Antibody design against a GAF domain-containing protein

The starting design was an antibody Fv set against a GAF domain-containing protein from Alteromonadaceae, with both of its chains touching the target. Binding was never measured, and every structure and outcome here is a computed prediction.

Target sequence, possibly one domain of the protein: MLSKSPISTSLLTKQQLLSVIDAQTEIIRKHLNPTQIMERMAELASDLTFASGGVVELAEGDEMVYMAATGLARNNIGLRLKANTSLSGLCIQKGQVLNCQDANTDNRVDAEACERVGLRSMLVVPLQTDGQLVGVLKVFSAKTNAFDDVDVQILQLIASVISAAIASGGAR

Starting design, numbered sequentially along each chain: VH: QVQLVESGGGLIQPGGSLRLSCAVSGFTISDYFMTWVRQAPGKGLEWVSVINLRGYTNYADSVVGRFTISRDNSKNTLYLQMNSLRAEDTAVYYCASENVLLSGGEKLAYWGQGTLVTVSS VL: DIQMTQSPSTLSASVGDRVTITCRASQSIYNNLAWYQQKPGKAPKLLIYDASKLYSGVPSRFSGSGSGTEFTLTISSLQPDDFATYYCQQEGGKKRYTFGQGTKVDIK

Heavy CDR-H1 and CDR-H2 gathered around target F50 and the helix bearing E43 and D47. The light chain covered the target loop from K143 to N145 and reached Q101 and R120, while heavy E98 and light E91 formed salt bridges with K143.

Trial 1. Light Y30Q/G92M changed two loops. In CDR-L1, Y30 had hydrogen-bonded to target Q101 and lain against Q101, D102, T144 and N145; G92 in CDR-L3 had grazed T144 and N145. The result was a large predicted loss, and the variant could not be placed reliably. Removing the ring or crowding the glycine site could each have been responsible.

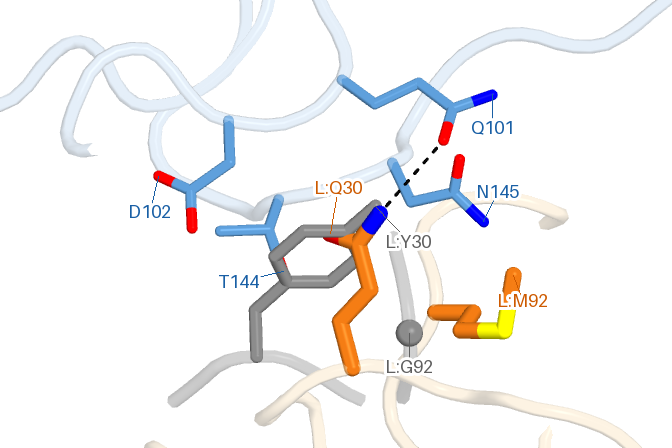
Light Y30Q/G92M near target Q101, D102, T144 and N145, with old side chains gray, new ones orange and target residues blue. The close-ups each come from a single predicted structure, whose polar contacts are dashed; a bond that most other predictions lack is treated as absent in the text.

Trial 2. Heavy N52L replaced a CDR-H2 asparagine that hydrogen-bonded to the target D47 backbone and rested against F50. A large predicted loss followed, with no dependable pose. Leucine is similar in size but cannot make that bond, which probably mattered.

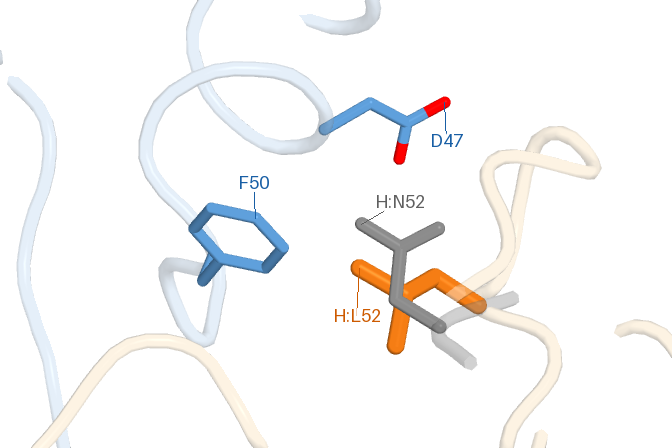
Heavy N52L beside target D47 and F50.

Trial 3. Heavy T57M altered a CDR-H2 residue that only brushed target Q15 and F50. This gave a predicted loss. Methionine made the same faint contacts, and neighbouring heavy Y56 lost its hydrogen bond to target S19, though whether that caused the loss was unclear.

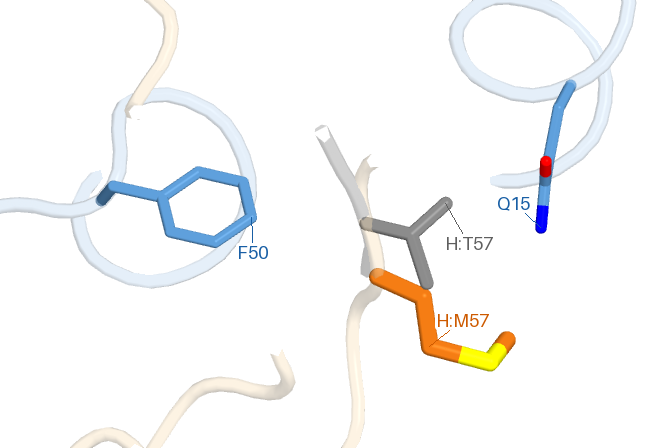
Heavy T57M with target Q15 and F50.

Trial 4. Heavy F33E was combined with light E91Y. F33 in CDR-H1 had leaned on target F50, and E91 in CDR-L3 had lain along target K143 in a salt bridge. The predicted loss was large and the pose uncertain. A charge beside an aromatic ring and a missing partner for the lysine were both plausible causes.

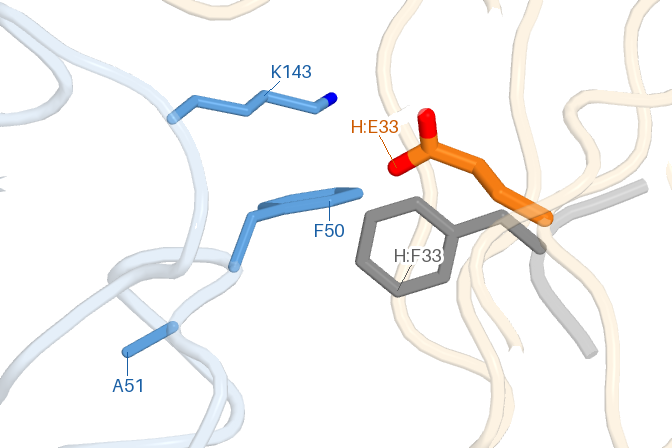
Heavy F33E with target F50, A51 and K143.

Trial 5. Light N32R replaced a CDR-L1 residue that touched target K143 and T144 and hydrogen-bonded to both the backbone and side chain of T144. It produced a large predicted loss and no trustworthy placement. Arginine was probably too long to reproduce those bonds, and would have brought positive charge toward K143.

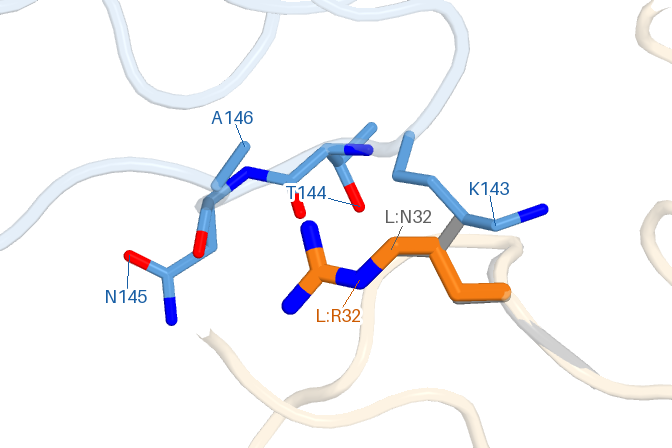
Light N32R, laid onto the earlier design's pose, with target K143, T144, N145 and A146.

Trial 6. Light N31D changed the CDR-L1 asparagine that hydrogen-bonded to target R120. This brought a predicted gain, and the variant became the current lead. Aspartate formed a salt bridge with R120 and a hydrogen bond to T144, so adding a complementary charge at the same size probably helped. Elsewhere, light K94 gained a salt bridge to target D151. The bond from heavy Y56 to S19 disappeared here too, suggesting it was dispensable.

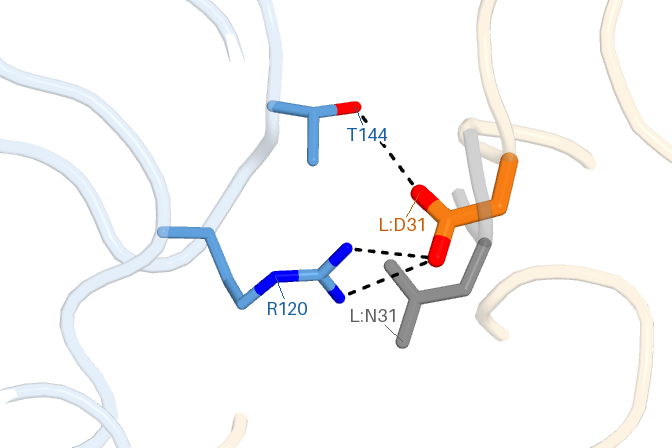
Light N31D with target R120 and T144.

Trial 7. Heavy N52E with light E91Y revisited the residue bonded to the target D47 backbone and the one paired with K143. Compared with the current lead, there was a large predicted loss, and the pose was unresolved. Glutamate, like leucine, lacks asparagine's hydrogen-bond donor, and it might also repel D47. Since light E91Y never appeared alone, its share remained unknown.

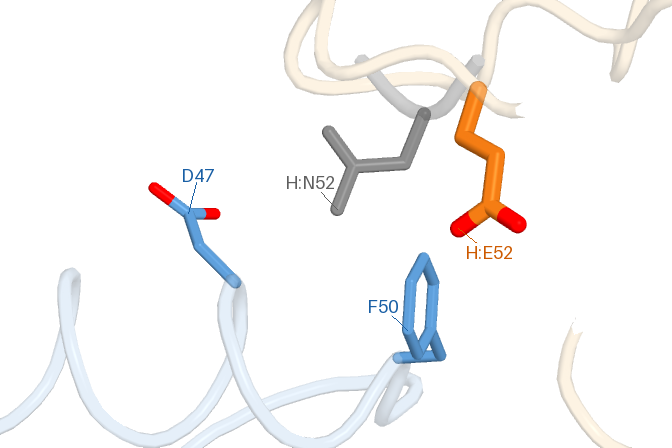
Heavy N52E beside target D47 and F50.

Trial 8. Light Y30K replaced the tyrosine that bonded to target Q101 and covered Q101, T144 and N145. The outcome was a large predicted loss. Lysine kept only the N145 contact. This single change suggested that the broad ring and its hydroxyl supplied something a flexible polar chain could not, consistent with trial 1.

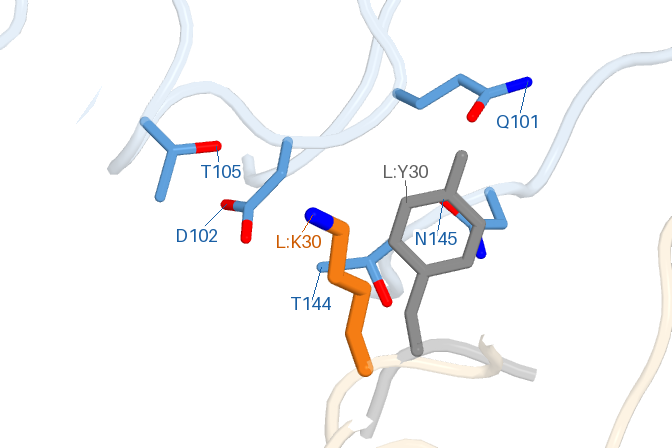
Light Y30K among target Q101, D102, T105, T144 and N145.

Trial 9. Heavy L101P changed a CDR-H3 leucine that, in the current lead, just reached target L72. The prediction was essentially unchanged, and proline was not kept. It made no lasting contact, but the pose shifted: heavy L102 settled against target G71 and L72 and made a backbone hydrogen bond to S52, while light K94 lost its bridge to D151. These effects may have cancelled.

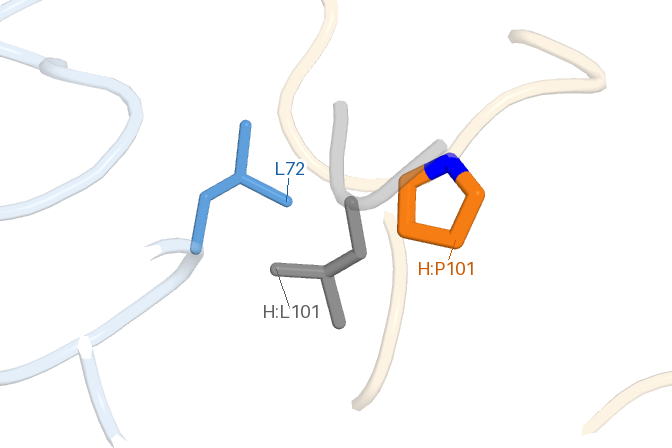
Heavy L101P near target L72.

Trial 10. Light G93Y put a ring on a CDR-L3 glycine that skimmed target A146. Neither a gain nor a loss was predicted, so the current lead stood. Tyrosine only grazed N145, apparently finding little surface to cover. Light K95 gained contact with target T49 and hydrogen bonds to the T49 and A146 backbones, while the bridge from light K94 to D151 was lost.

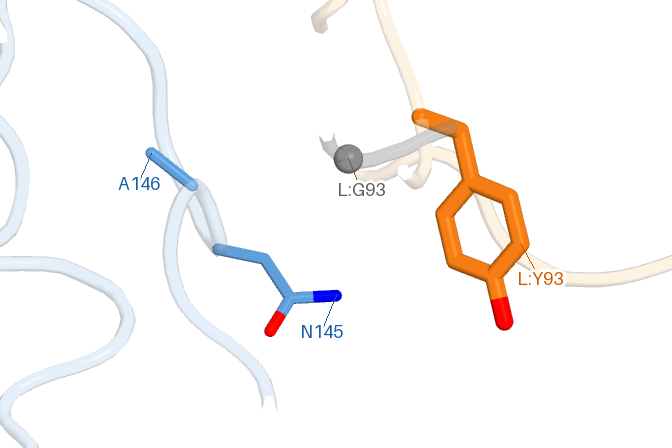
Light G93Y near target N145 and A146.

Trial 11. Heavy N58R/L102S changed a CDR-H2 residue at the fringe of target F50 and a CDR-H3 residue with no persistent contact. A large predicted gain made this the current lead. R58 lay against F50, and S102 lightly touched L72. Heavy E106 gained a hydrogen bond to the target A142 backbone and light D50 a salt bridge to K143, although light K94 lost its bridge to D151. Arginine can stack on an aromatic ring, and serine may have let CDR-H3 settle differently, but neither change was tested alone.

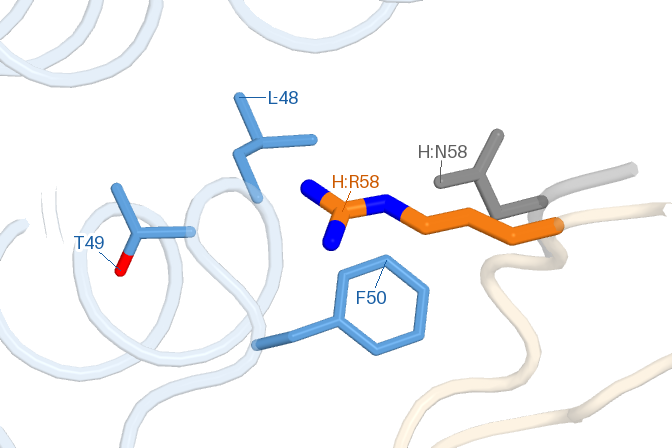
Heavy N58R with target L48, T49 and F50.

Trial 12. Heavy R54N shortened a CDR-H2 residue that touched target E43 and D47, forming a salt bridge with E43 while lying near the like-charged R40. The change gave a predicted gain and was carried forward. Asparagine stayed against E43 and D47 and hydrogen-bonded to both. A neutral amide probably satisfied the acids while avoiding repulsion from R40.

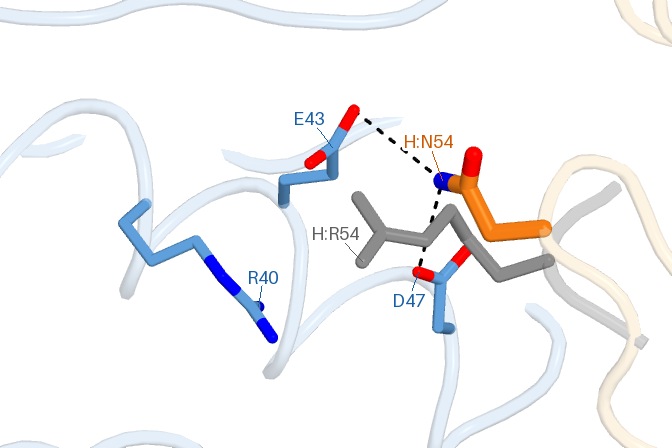
Heavy R54N with target R40, E43 and D47.

Trial 13. Heavy Y56F/T57R changed adjacent CDR-H2 residues: Y56 had nestled against target S19, D47, L48 and F50, and T57 had brushed F50. The predicted result was level with the current lead, which was retained. Phenylalanine preserved the ring's contacts, and arginine remained peripheral. The hydroxyl seemed unnecessary, though offsetting effects could not be excluded.

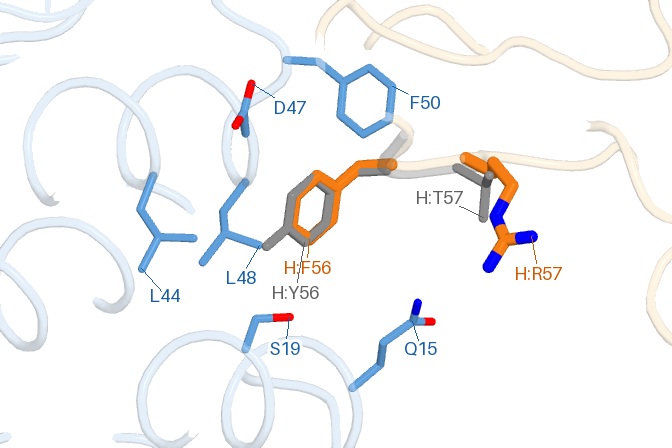
Heavy Y56F/T57R with target Q15, S19, L44, D47, L48 and F50.

Trial 14. Light K95T shortened a CDR-L3 lysine resting on target F50. A predicted loss resulted. Threonine still touched F50, but heavy E106 lost its hydrogen bonds to target S52, S141 and the A142 backbone, while heavy E98 gained a salt bridge to K143. The cost appeared indirect, and the local contacts did not explain it.

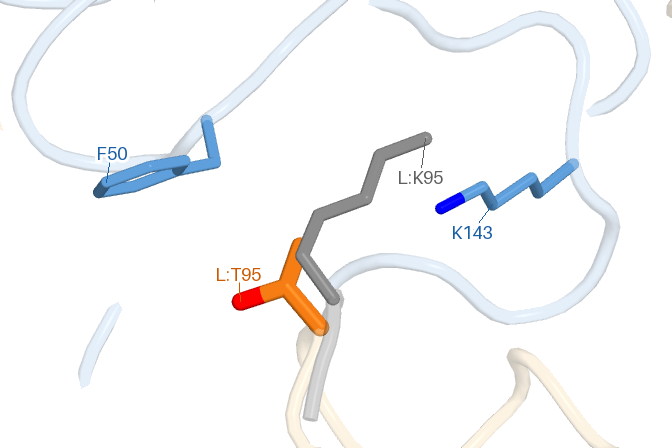
Light K95T with target F50 and K143.

Trial 15. Heavy E106Y replaced the CDR-H3 glutamate that hydrogen-bonded to target S52, S141 and the A142 backbone, lay against A142 and K143, and bonded to K143 through its own backbone. This, too, was a predicted loss. Tyrosine merely rested on K143; light D50 lost its salt bridge to that lysine as heavy E98 gained one. The ring probably could not substitute for a carboxylate accepting hydrogen bonds from several directions.

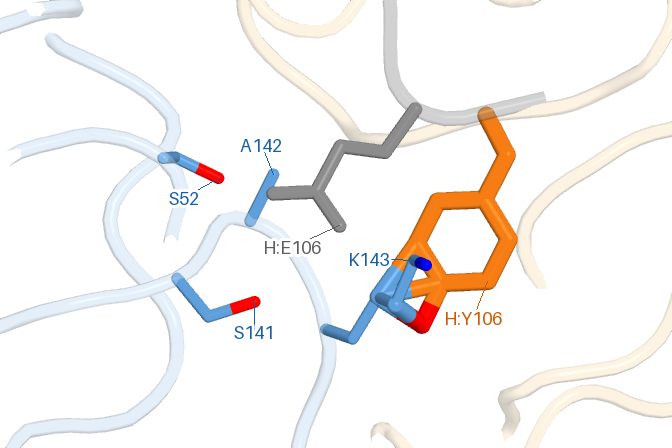
Heavy E106Y with target S52, S141, A142 and K143.

The best design overall came from trial 12 and carried light N31D and heavy R54N/N58R/L102S. It showed a large predicted gain over the start, with a confidently modelled interface.

Final design: VH: QVQLVESGGGLIQPGGSLRLSCAVSGFTISDYFMTWVRQAPGKGLEWVSVINLNGYTRYADSVVGRFTISRDNSKNTLYLQMNSLRAEDTAVYYCASENVLSSGGEKLAYWGQGTLVTVSS VL: DIQMTQSPSTLSASVGDRVTITCRASQSIYDNLAWYQQKPGKAPKLLIYDASKLYSGVPSRFSGSGSGTEFTLTISSLQPDDFATYYCQQEGGKKRYTFGQGTKVDIK

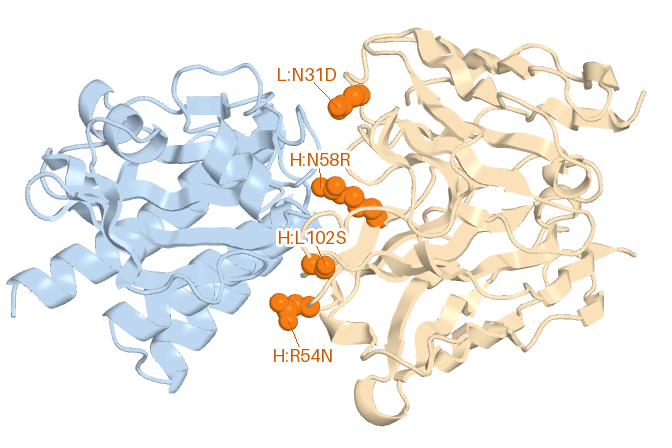
The final complex, with the target pale blue, the binder pale orange and side chains differing from the start as orange spheres.

The predictions favored surrounding target F50 with aromatic rings at heavy 33 and 56 and long side chains at heavy 58 and light 95, although the evidence for the heavy positions came from combined changes. Along the target's E43 and D47 helix, they favored small neutral hydrogen-bond donors, with asparagine at heavy 52 and 54.

Around target K143 and R120, the favored arrangement was acidic: light D31 paired with R120, light D50 and E91 paired with K143, and heavy E106 bonded to S52, S141 and A142. Light Y30 supplied a ring over T144 and N145 and a bond to Q101, while light N32 held T144. The predictions argued against long basic residues at light 30 and 32, positive charge near target R40, and hydrophobic replacements for heavy N52 or E106. Extra bulk at the marginal heavy 57 and light 93 offered no predicted benefit.